User: What surface does this minibinder cover on its target, an IS110 family transposase from Actinomycetes?

Target: MRNQNYAARFPANSSSAESDTSPRKAAQVESVRFLTVARNSAVKARSAALVELQDVLVTAPAHVRDQITARGGHAQATQCAKLRADIIRLDDPAQAAKLTLRSLAKRIHGLDDEIAALDAQLHKLVTQTFPTVVSRLGIGTGHGAQLLITAGQNIDRLGSEAAFARLCGVAPIPVASGKTHRMRLHRGGDRQANRALHMIAVCRLRYDPRTTGYMQRRLAEGLSKKDILRCLKRFIAREVFNDVKTDFGFTWHLRDRPGAGH

Starting binder: MKELLEKAKRKFRIQMKIFRKNGKVDDDTSSFALGMLFISLLMSVIFEDSGGDEIDDEIFREKLQKIMDSEGFDEFDKENY

Modelled complex:
């Protein structure tokens, strides 16, 4: 007798009530998208400022550079924020470097705080928009928000969980050999949604004994860790698709259930 | 790797303060939910450090796994579970 597969250990949402996408839900997805735009912009600006801080530090006069002993961009920024320039001597390159480093460091810290605040607002809004998904996934921020944007913007076009799995890059691509049964990332998949599925899978492997047990059983059957992880991501994509349908009030026909004829 | 882990811890502490203030986290919040938050922040830190979308996905996943397998990550888990 075979061990239970992973899908049987995480019950799927079984709602069958019918509804169209509500205008309120579509607006909430658009709000999540706007806040994600702001968050991603702040992340890019912070990354650029970290690079610029490092570049200035490398070229600064030695006695300025030597005051910065930390390794790593944020630790260096913390030290740079304490630098004091003599603003009446900015024609001295050392004073200009100190002022520049302090300015970049303050910008980095301000962007850190902005990103944290946006993440809190995104979590609040995502929880309001997708309560079923969040109850299954826990706190949905960062990469999780992108998965829900992808699902929400495409839910009307997607006829099945398999179509959503392909969009997220976790559908199997046929290979010539079953012994080398390796699932490949679907070429047209949304990379951010795929990364969110990866996050959920590794978290379940770490903190959920049922998922850990599934991994161990599949390893004993000869599957590689990489292939098992891809299978987990596909099962999670099925869960997310069904939960999004529930949160949007769609009636989902039960053809995705074993033996369902609805 | 140690720097990325510490950056993720700092972000986690900031986010936890906000969530506790807003009532989204309390003493009954599950270990799974806290783990999801932290791993999400860690993935964001690795992503940003590696130039965003230009990072090879395999390299990204290997970095993530190495940090999650580290003694420092295990110590963090004990602090939060």
């Amino acid at each position: 007798m075979r061990n239970q597969n992973y899908a049987a250990r995480f019950p799927a949402n079984s709602s069958s009530a019918e509804s169209d996408t509500s205008p309120r839900k579509a607006a909430q997805v658009e709000s999540v998208r706007f806040l994600t735009v702001a968050r991603n912009s702040a992340v890019k600006a912070r990354s650029a400022a970290l690079v610029e801080l490092q570049d200035v530090l490398v070229t600064a006069p030695a006695h300025v550079r030597d005051q910065i002993t930390a390794r790593g961009g944020h630790a260096q920024a913390t030290q740079c924020a304490k630098l004091r320039a003599d603003i009446i001597r900015l024609d001295d390159p050392a004073q200009a470097a100190k002022l520049t480093l302090r300015s970049l460091a303050k910008r980095i810290h301000g962007l850190d705080d902005e990103i944290a605040a946006l993440d809190a607002q995104l979590h609040k809004l995502v929880t309001q928009t997708f309560p079923t998904v969040v109850s299954r996934l826990g706190i949905g921020t960062g990469h999780g928000a992108q998965l829900l944007i992808t699902a929400g913007q495409n839910i009307d076009r997607l006829g099945s969980e398999a179509a959503f799995a392909r969009l997220c890059g976790v559908a199997p691509i046929p290979v010539a050999s079953g012994k080398t049964h390796r699932m490949r990332l679907h070429r047209g998949g949304d990379r951010q949604a795929n990364r969110a599925l990866h996050m959920i899978a590794v978290c379940r492997l770490r903190y959920d004994p049922r998922t850990t047990g599934y991994m161990q059983r599949r390893l004993a059957e000869g599957l590689s860790k990489k292939d098992i992880l891809r299978c987990l991501k596909r099962f999670i994509a099925r869960e997310v698709f069904n939960d999004v349908k529930t949160d949007f009030g769609f009636t989902w026909h039960l053809r995705d259930r074993p033996g369902a004829g609805h | 790797m140690k720097e990325l882990l510490e950056k993720a811890k700092r972000k986690f502490r900031i986010q936890m303060k906000i969530f506790r203030k807003n009532g989204k986290v309390d003493d009954d919040t599950s270990s799974f939910a806290l783990g999801m938050l932290f791993i999400s922040l860690l993935m964001s830190v690795i992503f940003e450090d590696s130039g965003g979308d230009e990072i090879d996905d395999e390299i990204f996943r290997e970095k993530l796994q190495k940090i999650m397998d580290s003694e420092g990550f295990d110590e963090f888990d004990k602090e939060n579970y």

Expert: It covers a mostly helical surface, where the target's hydrophobic Met199, Ile200 and Cys203 lie among the basic Arg191, Arg195 and Arg206. All structures and outcomes here come from computation, not laboratory measurement.

User: What do Ser44Tyr and Glu58Leu do to the binder?

Expert: Ser44, in helix 2, grazes the target's His143, and Glu58, in helix 3, forms a salt bridge with its Lys226. Predicted binding is greatly reduced, and the mutant has no reliable placement. Crowding by tyrosine or loss of the charge pair could be responsible.

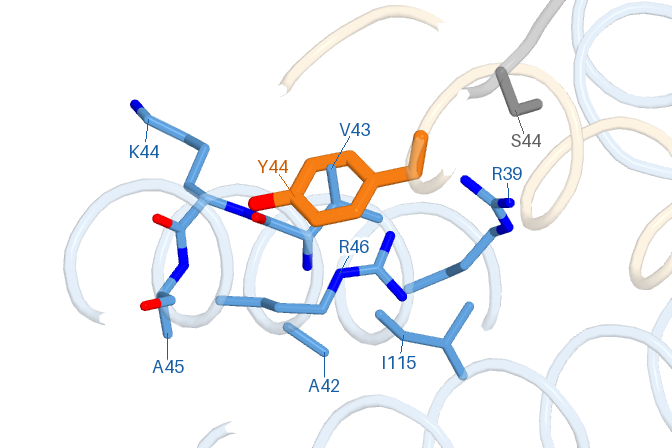
Ser44Tyr on the earlier pose near target Val43 and Arg46, with the old side chain gray, the new one orange and the target's residues blue. Throughout, dashed lines are the polar contacts of just the one model drawn; a bond that most other predictions lack is treated as absent in the text.

User: What about Gly35Thr with Met36Thr?

Expert: Both sit in helix 2, where Gly35 brushes target Cys203 and Tyr207, and Met36 rests against Ile200 and Cys203. This mutant ranks lower than the start. Thr35 hydrogen-bonds to target Tyr207, but Thr36 touches only Met199, suggesting that a short polar side chain covers the hydrophobic patch less well. Either mutation could contribute.

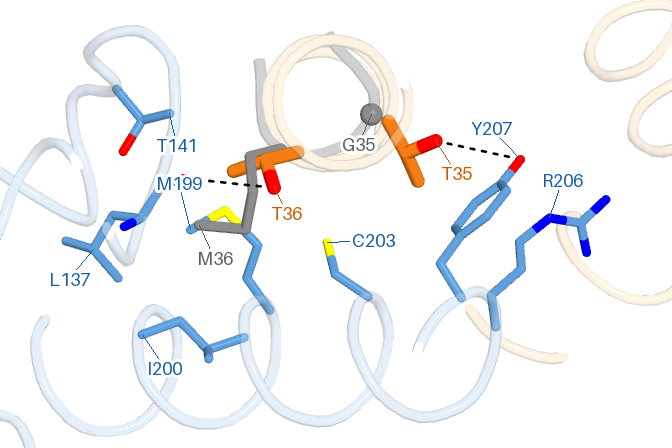
Gly35Thr and Met36Thr with target Met199, Ile200, Cys203 and Tyr207.

User: And Arg61Phe?

Expert: Arg61, in helix 3, hydrogen-bonds to target Asn194 and leans on His198, close to the similarly charged Lys233. The mutant ranks far lower, with no dependable pose. The polar contact probably matters more than any relief of repulsion.

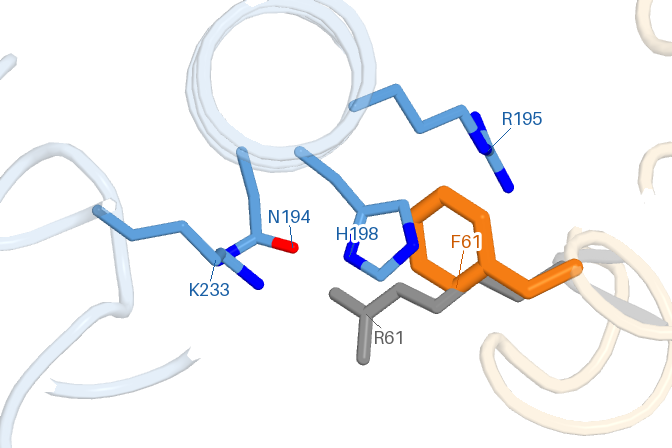
Arg61Phe with target Asn194, His198 and Lys233.

User: How do Glu3Gln and Phe73Trp fare?

Expert: Glu3, in helix 1, contacts target Arg71 and Gly72, while Phe73, in helix 4, lies against Arg206. Predicted binding is reduced. Trp73 adds a backbone hydrogen bond to Arg206, but Gln3 has no stable partner. The binder also shifts and loses salt bridges to target Arg46 and Arg195, which may explain the drop.

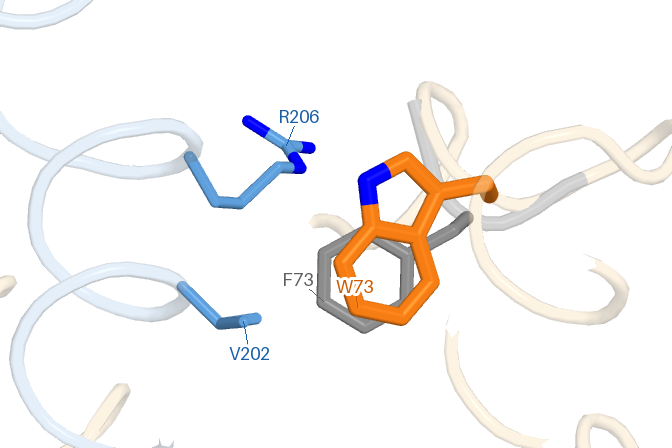
Phe73Trp near target Val202 and Arg206, with the old binder overlaid on the new pose.

User: What happens with Ile55Tyr and Met68Tyr?

Expert: The backbone of loop residue Ile55 hydrogen-bonds to target Arg191, and Met68, in helix 3, touches Val202 and Arg206. Predicted binding is sharply reduced, so the start remains the best design so far. The rings may be too bulky, but there is no trustworthy pose to show it.

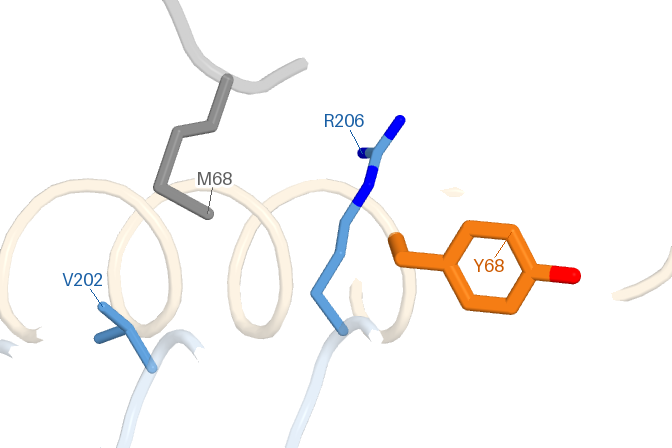
Met68Tyr on the earlier pose, beside target Val202 and Arg206.

User: What about Lys24Ile?

Expert: Lys24, in the loop after helix 1, only just reaches target His123. Predicted binding is improved, and this mutant becomes the best design so far. Ile24 settles against His123, and binder Met36 gains contact with target Met199. A branched hydrophobic side chain plausibly fits the histidine ring better than a flexible, charged one.

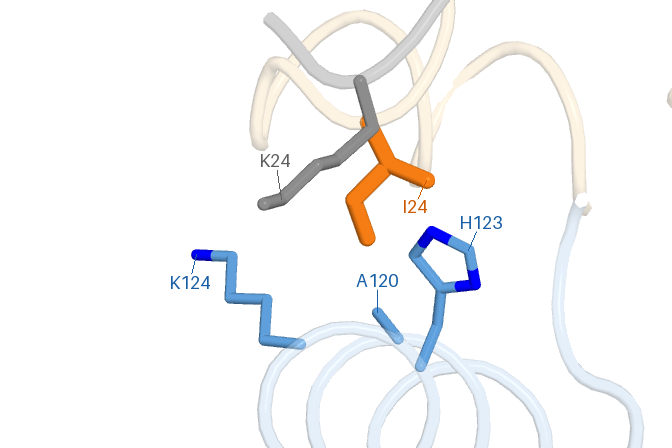
Lys24Ile with target Ala120, His123 and Lys124.

User: And Ile24Phe with Ser40Tyr?

Expert: Ile24 rests on target His123, and Ser40, in helix 2, on Thr141. The pair ranks far below the best design so far and cannot be placed with confidence. Tyrosine may not fit in the serine's space, though its effect cannot be separated from the phenylalanine's.

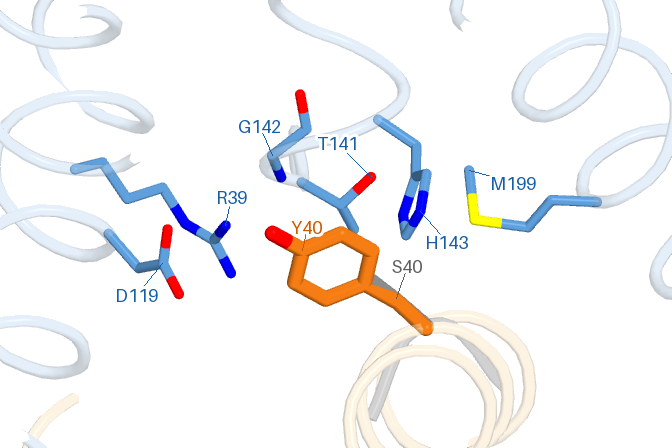
Ser40Tyr on the earlier pose, near target Thr141, Gly142 and His143.

User: What does Tyr81Ile do?

Expert: Tyr81, the binder's last residue, touches target Tyr207 in the starting design but has no consistent contact in the best design so far. The mutant ranks higher, and Ile81 is carried forward with Ile24. It lies against Tyr207, perhaps because a compact aliphatic group fits that ring more readily.

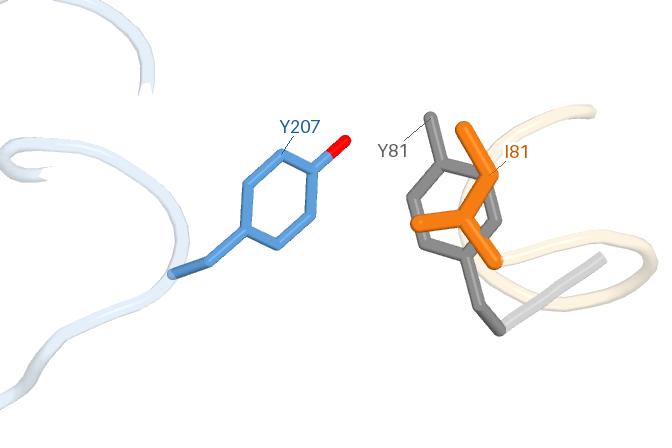
Tyr81Ile with target Tyr207.

User: How about Ala33Asn?

Expert: Ala33, in helix 2, touches Ile139 in a target loop. Predicted binding is essentially unchanged, so alanine stays. Asn33 keeps the contact and hydrogen-bonds to the Ile139 backbone, which may only repay the cost of taking its amide out of water.

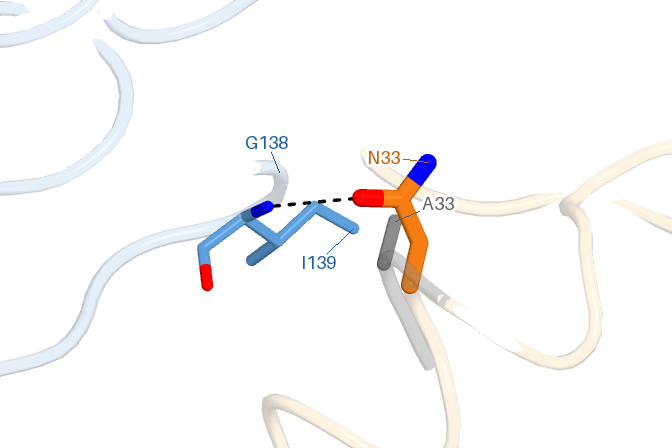
Ala33Asn with target Gly138 and Ile139.

User: And Gly35Trp?

Expert: Gly35 makes only glancing contact with target Cys203 and Tyr207. The mutation reduces predicted binding. Trp35 presses on Tyr207, but binder Ile81 loses that same partner, and binder Phe32 loses target Leu137. Both the threonine and tryptophan mutants reach Tyr207 yet rank lower, so a side chain here may disturb existing contacts.

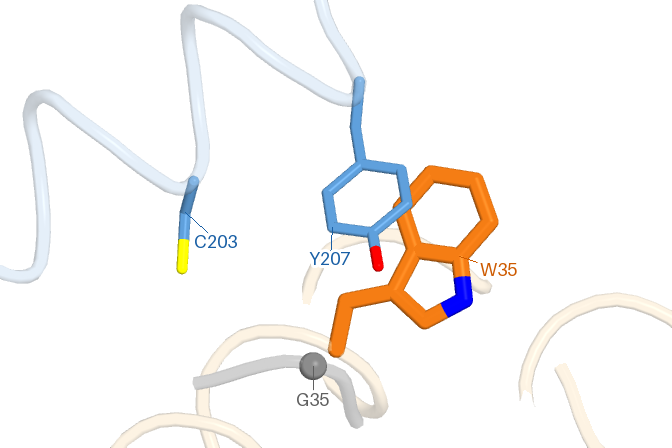
Gly35Trp with target Cys203 and Tyr207.

User: What comes of Met68His?

Expert: Met68 sits against target Val202 and makes a backbone hydrogen bond to Arg206. This mutant ranks lower. His68 keeps both contacts and adds a hydrogen bond to Arg206, so the local contacts do not explain the result. Packing changes elsewhere, including binder Met36 leaving target Ile200, may play a part.

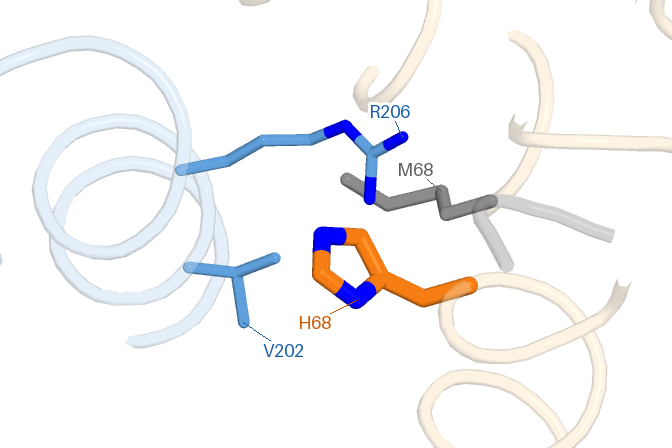
Met68His with target Val202 and Arg206.

User: What about Glu3Ile and Leu64Lys?

Expert: Glu3 lies against target Arg71, and Leu64, in helix 3, skims His198 and Val202. Predicted binding is heavily reduced, and no convincing pose emerges. Removing an acid and adding a base may both be unfavorable against so basic a surface.

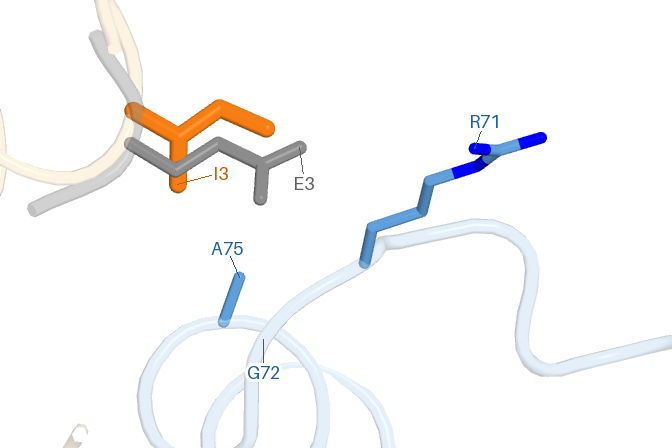
Glu3Ile on the earlier pose, near target Arg71, Gly72 and Ala75.

User: How do Lys7Glu and Phe47Glu fare?

Expert: Lys7, in helix 1, touches target His74 and forms a salt bridge with Asp112, while Phe47, in helix 2, rests on Arg195. Together the mutations improve predicted binding, and both are kept. Glu47 forms a salt bridge with target Arg195 and a hydrogen bond with His143. Glu7 hydrogen-bonds to His74, although it now sits near the like charge of Asp112. The new charge pair is a plausible cause, but neither mutation is assessed alone.

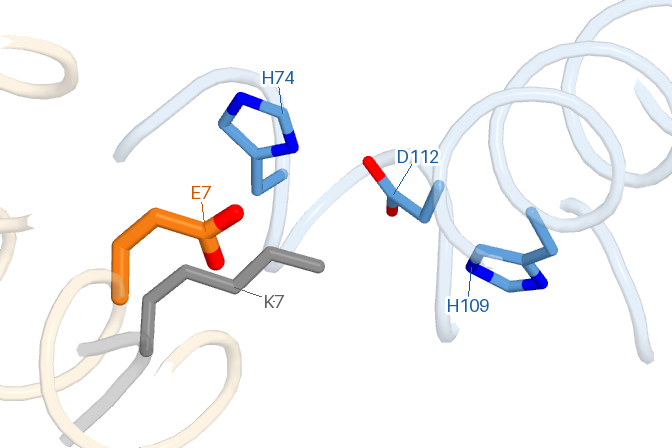
Lys7Glu with target His74, His109 and Asp112.

User: And Ile24Trp?

Expert: In the best design so far, Ile24 contacts target Ala120, His123 and Lys124. The mutant ranks about level, so isoleucine stays. Trp24 touches the same residues, while helix 1 gains and loses contacts, so the extra bulk seems to bring no net benefit.

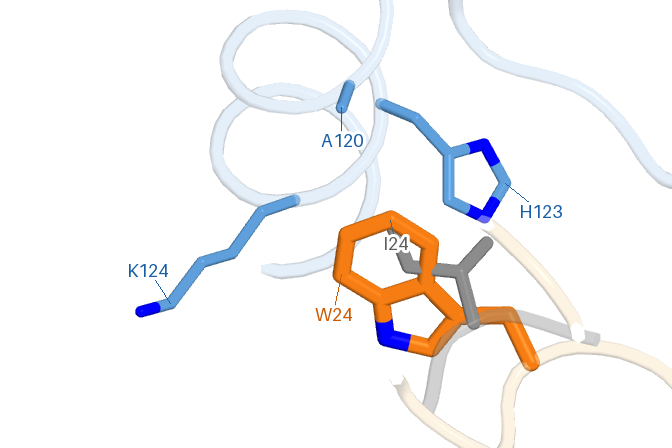
Ile24Trp with target Ala120, His123 and Lys124.

User: Which design ranks highest overall?

Expert: The one carrying Lys7Glu, Lys24Ile, Phe47Glu and Tyr81Ile. Its predicted binding is greatly improved over the start, and its interface is confidently modelled.

Its sequence is: MKELLEEAKRKFRIQMKIFRKNGIVDDDTSSFALGMLFISLLMSVIEEDSGGDEIDDEIFREKLQKIMDSEGFDEFDKENI

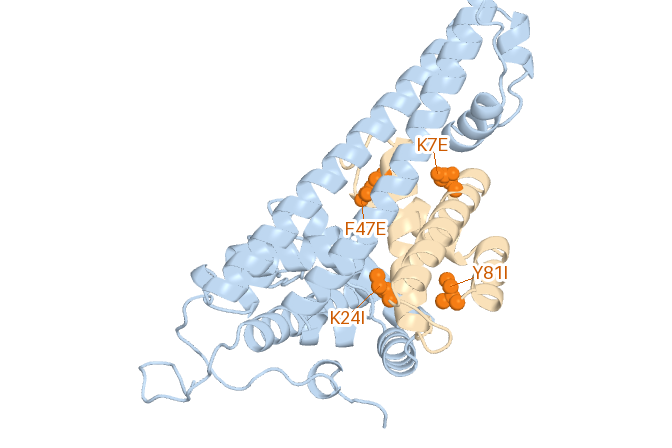
The whole final complex, with the target pale blue, the binder pale orange and the side chains that differ from the start as orange spheres.

User: What does this target want from a binder?

Expert: The predictions favor a hydrophobic center flanked by acids. Binder Phe32, Met36, Ile39 and Met43 cover the patch around target Met199, Ile200 and Cys203. At the edges, isoleucine or tryptophan at binder position 24 suits target His123, and isoleucine at 81 suits Tyr207.

Among the binder's acids, Glu47 and Asp57 pair with target Arg195, Glu58 with Lys226, and Asp74 and Asp77 with Arg206. Not every positive charge is unwelcome, since binder Arg61, with its hydrogen bond, is strongly preferred to phenylalanine.

The predictions also favor keeping binder Gly35 and Met68. They caution against tyrosine at Ser40 or Ser44, lysine at Leu64 and removing Glu3 or Glu58, although that evidence comes only from paired mutations.